Interviewer: What is the target, and where is its site?

Designer: It is a DUF1902 domain-containing protein from Enterobacterales, possibly just one domain of it. The site spans strands and helices. Every structure and binding effect here, however plausible, is computed rather than measured.

Interviewer: The target's sequence is: MGVVITRIEAFVVNVIHDDMWIAECDELGLVTEAKTYDELTEKVWEIAPELYEINGLGDHSEVFRLKFVQEQSSDSRVAL

The binder we mutate is a nanobody, numbered sequentially, that starts as: EVQLVESGGGLVQAGGSLRLSCVASGIDIGSETLAWYRQPPGNERDWVATIFGSRPKSADSVKGRFTVSRDNAKNTLYLQMNSLEPEDTATYYCWDLDDKIWGQGTLVTVSS

Predicted starting complex, target first:
Amino acid sequence: MGVVITRIEAFVVNVIHDDMWIAECDELGLVTEAKTYDELTEKVWEIAPELYEINGLGDHSEVFRLKFVQEQSSDSRVAL
Amino acid sequence: EVQLVESGGGLVQAGGSLRLSCVASGIDIGSETLAWYRQPPGNERDWVATIFGSRPKSADSVKGRFTVSRDNAKNTLYLQMNSLEPEDTATYYCWDLDDKIWGQGTLVTVSS
Repeated sequence: MGVVITRIEAFVVNVIHDDMWIAECDELGLVTEAKTYDELTEKVWEIAPELYEINGLGDHSEVFRLKFVQEQSSDSRVAL
Repeated sequence: EVQLVESGGGLVQAGGSLRLSCVASGIDIGSETLAWYRQPPGNERDWVATIFGSRPKSADSVKGRFTVSRDNAKNTLYLQMNSLEPEDTATYYCWDLDDKIWGQGTLVTVSS
């Protein structure tokens, strides 16, 4: 019987739209891009668990959370 | 068979520069998520920089000093290291996330 250990704070994934949707997370060492936001989040979740383990942050038995953060201005909103 | 071979390490004075190379074989690096990691003596392996496509990202501790890049024609990943400090002393590894392959590492020693 295992205990699932959840990190208290979510890792912040900064999302930018500049021709492509771009995701970056310093703590995970993550950078990736996709044509759509949905593809971007899929790619992030494909690679984040590996980075979590490789970077010594935890192992596969653990649950961690991601917070996707994108800023938009009132004069340049971006459709998802 | 996929292989990653690092080179370019050596002894350098603080404030100096080095350029590390990671030559890949058995894959086309243009479609891969590639990274540099380093392991200081007696410590755990730390993330340095990652590149996907043309999008580089670096750890805060090296931001502005180290630049990751790739040359797809040469199938090579680079790490340009400037303004080196003694705390940058480590074995530097190339990592292919998609294939889960590490290189053998190249030693960088920065003397004060």

Is binding worse or better with R55Y+K57R+K100R?

Designer: Binder Arg55 and Lys57 sit in the CDR2 loop and Lys100 in CDR3. Their partners are unknown, since the starting design has no reliable pose. Predicted binding is about the same, and the pose stays uncertain. The start remains the template, meaning the best design so far, on which each round builds.

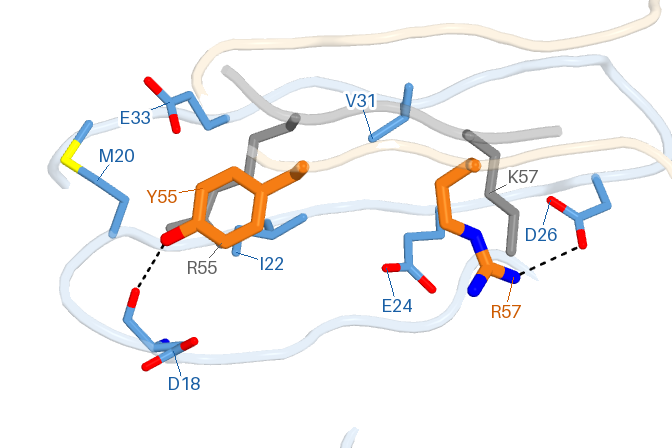
K57R and R55Y are shown with target Asp18, Glu24 and Asp26, with old side chains gray, new ones orange and target residues blue. These views use one predicted model apiece and draw its polar contacts as dashes; the text follows the consensus of the predictions, so the two can differ.

Interviewer: If we swap in R55L+K57Y+W95Y+K100R, does the binder hold on differently?

Designer: Binder Trp95, in CDR3, has no assignable partner either. The predicted hold is weaker, still without a settled pose. Removing two positive charges may be costly against an acidic target.

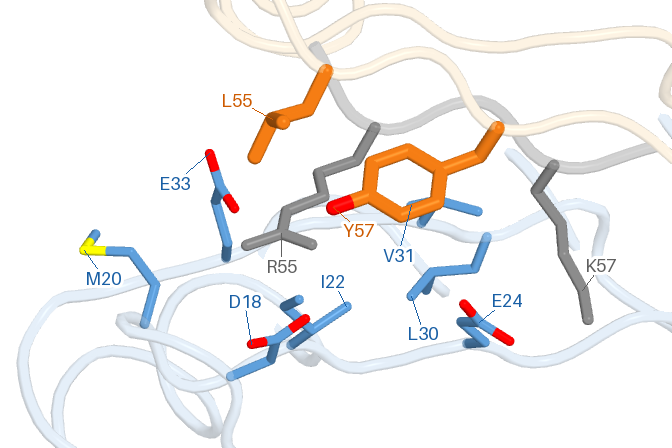
K57Y and R55L are shown with target Ile22, Glu24 and Val31.

Interviewer: What happens with I51V+F52P+S58A+K100T?

Designer: These change three CDR2 residues and one in CDR3, all with unknown contacts. Predicted binding gets weaker. Proline could distort CDR2, but there is no dependable pose to check that against.

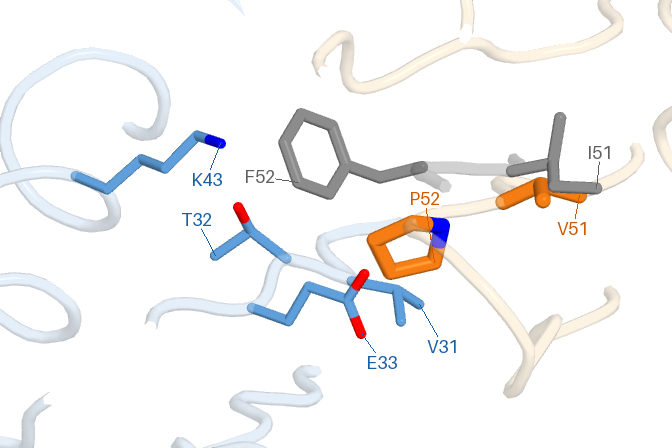
F52P and I51V are shown with target Val31, Thr32 and Glu33.

Interviewer: Briefly, what is the expected effect of F52I+R55H+K100L, in the same two loops?

Designer: It is expected to diminish binding, so we keep the start. The placement remains unclear, though again two positive charges are gone.

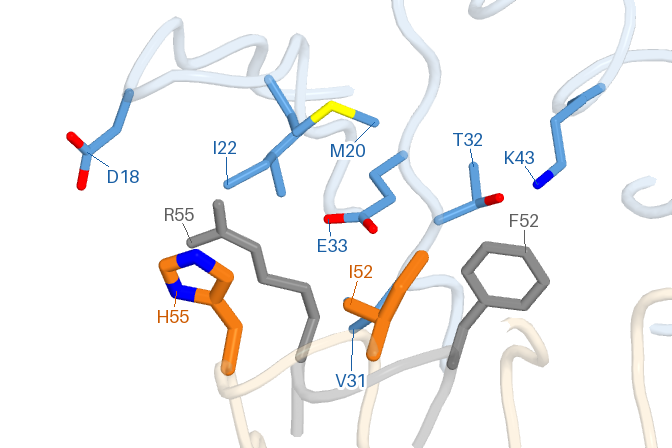
R55H and F52I are shown with target Asp18, Ile22 and Val31.

Interviewer: Tell me what S31K+K57R+S58Y+K100R, spanning all three loops, does to affinity.

Designer: It raises predicted affinity and becomes the template, with a credible pose. Binder Arg57 lies against target Glu24 and Val31 and forms salt bridges with Glu24 and Asp26, while binder Arg100 pairs with target Glu50. Binder Tyr58 only grazes target Asp26, and binder Lys31 has no stable contact. Arginine suits these carboxylates, yet both arginines brought no gain alongside R55Y in the first round, so their context seems to matter.

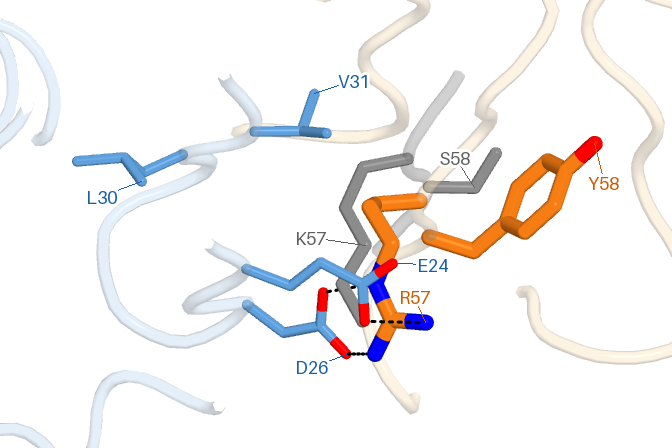
K57R and S58Y are shown with target Glu24, Asp26 and Val31.

Interviewer: Would T33S+F52L+P56I improve on that template?

Designer: Binder Thr33, in CDR1, brushes target Val31. Binder Phe52 rests on the target strand from Val31 to Glu33, and binder Pro56 has no lasting contact. The prediction is a large improvement, and we carry all three forward.

Binder Ser33 now hydrogen-bonds to the backbone of target Val31, while binder Leu52 keeps the strand contacts and Ile56 has no steady partner. Elsewhere, binder Arg55 gains packing with target Ile16, and binder Trp95 and Arg100 with target Ile47. Smaller side chains at 33 and 52 may let the binder settle closer, though no mutation is isolated.

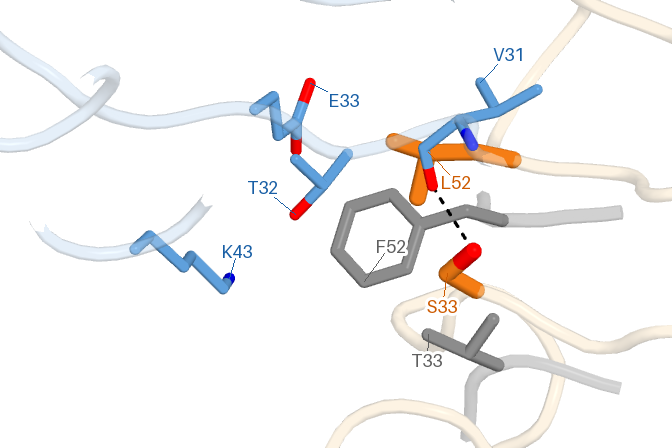
F52L and T33S are shown with target Val31, Thr32 and Glu33.

Interviewer: Is binding worse or better with L52F+D98A+R100S?

Designer: Binder Leu52 covers that strand, Asp98 pairs with target Lys43, and binder Arg100 meets target Ile47 and Glu50. Predicted binding is worse. Both CDR3 salt bridges disappear, leaving binder Ser100 with a hydrogen bond to target Glu50. Binder Phe52 still covers the strand, but Ser33 loses its hydrogen bond. Lost charge pairing, added bulk or both could be responsible.

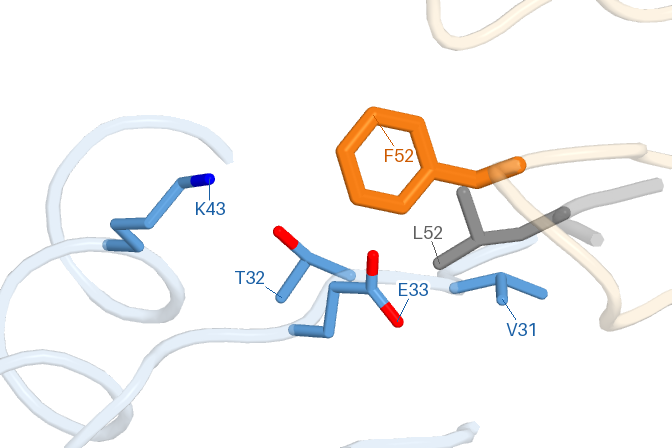
L52F is shown with target Val31, Thr32, Glu33 and Lys43.

Interviewer: Does the binder hold on differently with L52I+Y58N+L97R?

Designer: Binder Leu52 lies along the strand, Tyr58 skims target Asp26, and binder Leu97, in CDR3, leans on target Ile47. The modelled hold is far weaker. Binder Ile52 misses target Glu33. Binder Arg97 still reaches target Ile47 and bonds to the Val31 backbone, but binder Ser33 and Thr50 lose their bonds to the target backbone, and binder Asp60 approaches the like-charged target Asp26. That suggests an unfavorable shift in seating.

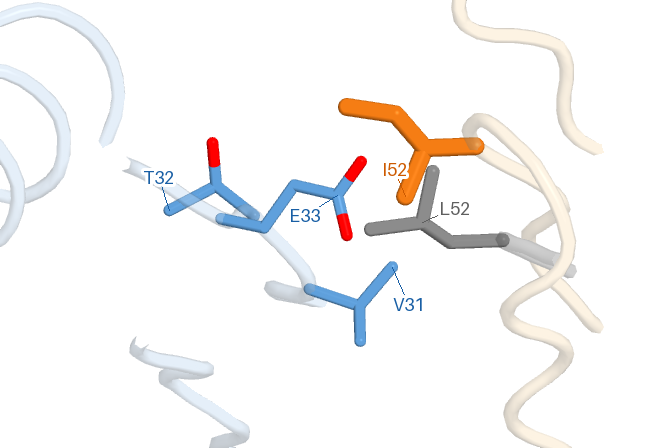
L52I is shown with target Val31, Thr32 and Glu33.

Interviewer: What happens if we go with S33R+R55Y+Y58I+R100G?

Designer: Binder Arg55 lies over target Ile16 and Ile22 and pairs with Glu24. Binder Ser33 has its backbone bond, Tyr58 its glancing contact and Arg100 its salt bridge. Predicted binding gets far weaker, and no reliable pose remains. Arginine may crowd position 33, while glycine at 100 leaves nothing to pair with target Glu50.

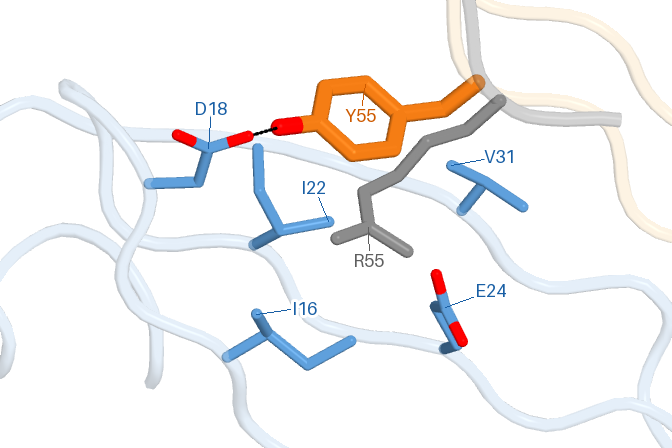
R55Y is shown with target Ile16, Ile22 and Glu24.

Interviewer: What is the expected effect of I29L+G30S+R55Y?

Designer: Binder Ile29 and Gly30, in CDR1, have no steady contacts, while Arg55 has those just described. Little effect is expected, and the template stays. Binder Tyr55 touches only target Ile22, so the salt bridge at 55 appears dispensable here, unless the CDR1 mutations compensate. That points toward the other mutations as the cause of the previous round's drop.

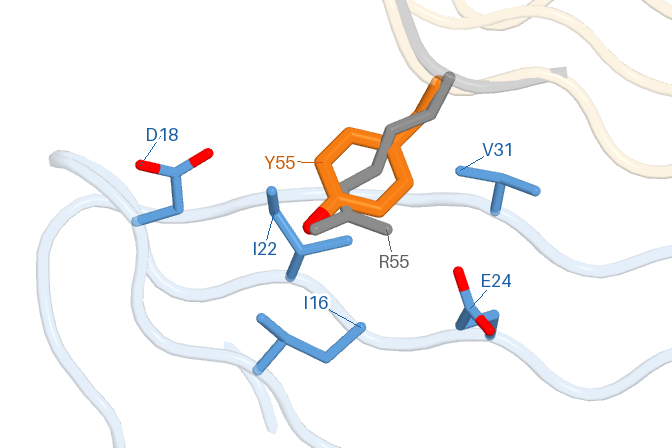
R55Y is shown with target Ile16, Asp18, Ile22 and Glu24.

Interviewer: Tell me what L52F+R57K+L97A+R100K does to affinity.

Designer: Binder Leu52 and Leu97 supply packing, while Arg57 and Arg100 pair with target Glu24, Asp26 and Glu50. Predicted affinity falls sharply, and the pose becomes uncertain. Lysine keeps the charge but lacks arginine's broad hydrogen-bonding group, which may matter, as may replacing both leucines.

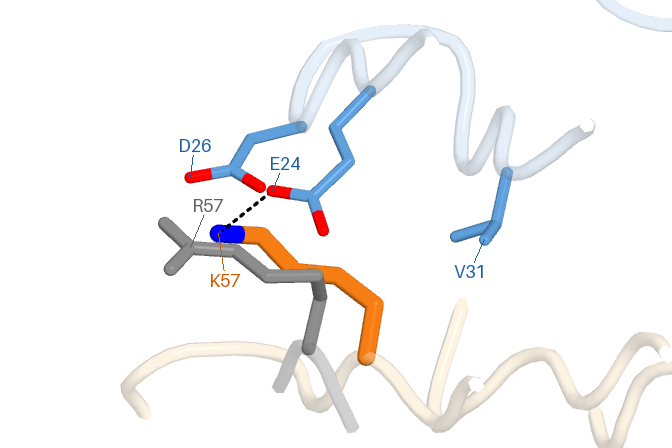
R57K is shown with target Glu24, Asp26 and Val31.

Interviewer: Would swapping the template for K31S+S33T+Y58S+L97E be an improvement?

Designer: Binder Lys31 and Tyr58 make little or no contact, whereas Ser33 and Leu97 engage target Val31 and Ile47, respectively. It is a predicted setback. Binder Thr33 only brushes target Val31, and binder Thr50 also loses its bond to the target backbone. Binder Glu97 still reaches target Ile47, putting a charge against a hydrophobic side chain. That mismatch or threonine's extra methyl could explain the loss.

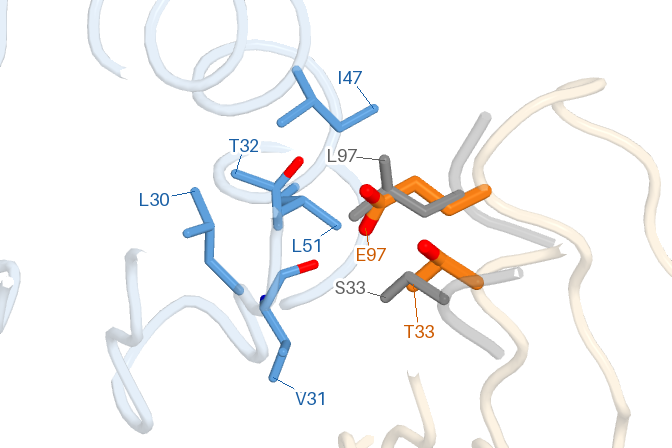
L97E and S33T are shown with target Val31, Ile47 and Leu51.

Interviewer: Is binding worse or better with D28I+I29L+G30S+D99A?

Designer: None of these CDR1 and CDR3 residues consistently touches the target. Predicted binding is roughly unchanged, so the template stays. The replacements make no steady contacts either, and binder Arg55 slips off target Ile16 at no apparent cost.

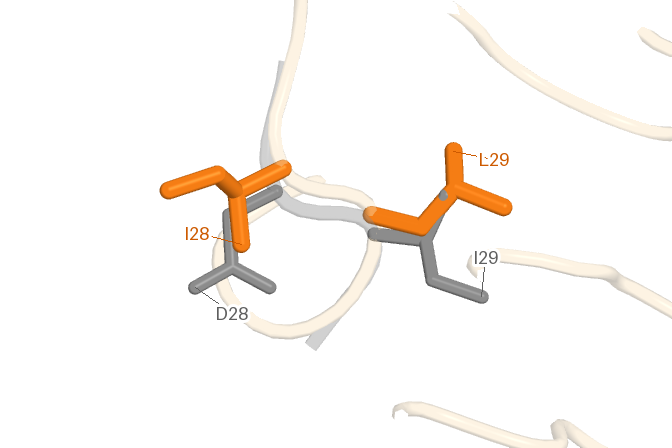
D28I and I29L are shown, with no target residue close enough to draw.

Interviewer: With I29L+E32H+L34I+D99T, does the binder hold on differently?

Designer: Again, these are three CDR1 residues and one in CDR3 without stable contacts. It is predicted to hold on better, and this becomes the template. The new residues also lack steady contacts, so direct interactions don't explain the gain. Shedding negative charge might help, but the previous round also removes two acids without benefit. A change in loop shape is another possibility.

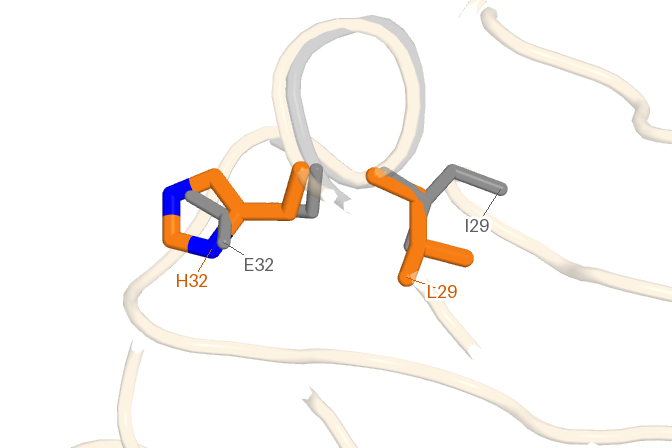
I29L and E32H are shown, with no target residue near enough to appear.

Interviewer: What happens to binding with R55M+Y58E+R100K?

Designer: In this template, binder Arg55 covers target Ile16 and Ile22 and pairs with Asp18 and Glu24. Binder Tyr58 grazes target Asp26. Binder Arg100 engages target Ile47, Glu50 and the Glu46 backbone. Predicted binding gets far weaker.

Binder Met55 retains only target Ile22, binder Lys100 keeps the salt bridge but loses the backbone bond, and binder Glu58 puts an acid near target Asp26. Since tyrosine at 55 can be tolerated without a salt bridge, repulsion at 58 or the loss of Arg100 may contribute.

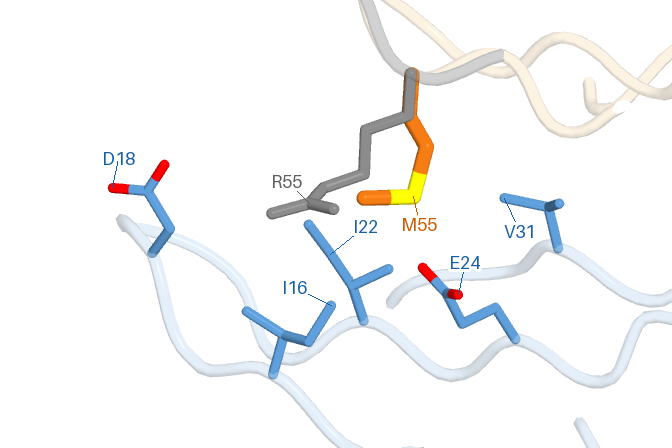
R55M is shown with target Ile16, Asp18, Ile22 and Glu24.

Interviewer: In short, what should we expect from S33R+L52K+L97A+D98I?

Designer: Binder Ser33 and Leu52 hold the strand around target Val31. Binder Leu97 lightly touches that strand and target Ile47, and binder Asp98 pairs with target Lys43. Binding is expected to diminish greatly, and the pose is no longer dependable. Long charged side chains probably fit poorly against the strand, and isoleucine cannot replace a salt bridge. Extra positive charge alone does not appear sufficient.

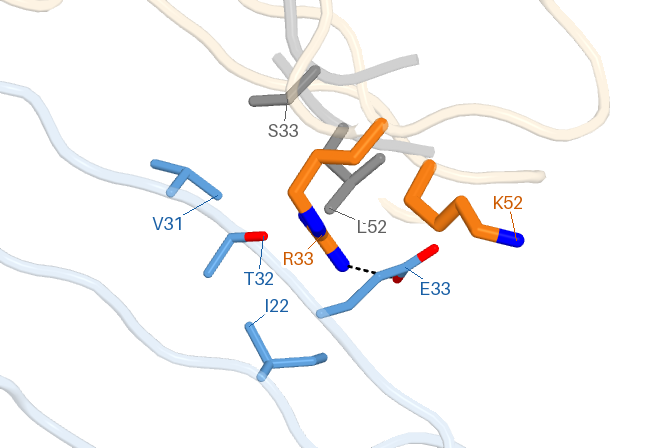
S33R and L52K are shown with target Ile22, Val31, Thr32 and Glu33.

Interviewer: Which design comes out best overall?

Designer: The one combining S31K+K57R+S58Y+K100R, T33S+F52L+P56I and I29L+E32H+L34I+D99T. It has a confidently modelled interface and is predicted to bind far better than the start. Its sequence is: EVQLVESGGGLVQAGGSLRLSCVASGIDLGKHSIAWYRQPPGNERDWVATILGSRIRYADSVKGRFTVSRDNAKNTLYLQMNSLEPEDTATYYCWDLDTRIWGQGTLVTVSS

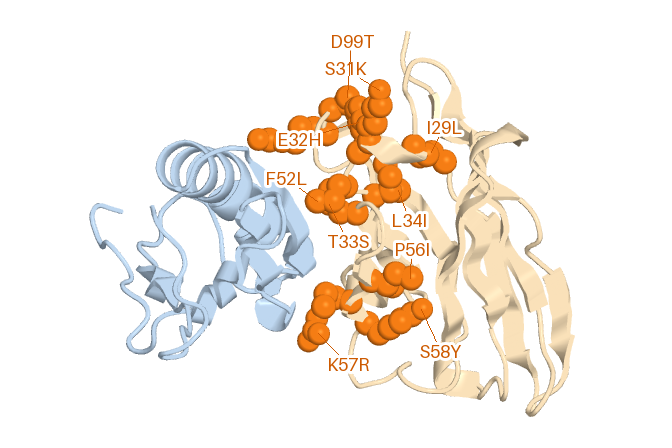
The final complex is shown with the target pale blue, the binder pale orange and side chains that differ from the start as orange spheres.

Interviewer: So what does this target want from a binder?

Designer: Along the target strand from Gly29 to Glu33, the predictions favor small hydroxyl-bearing residues, binder Ser33 and Thr50, that bond to the backbone, with binder Leu52 for packing. They favor arginines at binder 57 and 100, facing target Asp26 and Glu50, and an acid at binder 98 for target Lys43. Binder Arg55 pairs with target Asp18 and Glu24 but seems more replaceable.

Aromatic side chains cover the rest. Binder Tyr37, Trp95 and Trp102 meet the target's helical face around Ile47, Leu51 and Ile54, and binder Trp47 rests on target Asp26 and Gly29, though none is tested alone.

Because the mutations come in groups, the cautions are inferences. On the binder, the predictions favor avoiding bulk at 33, replacements for Leu52, acids at 58 or 97, and the loss of either CDR3 salt bridge.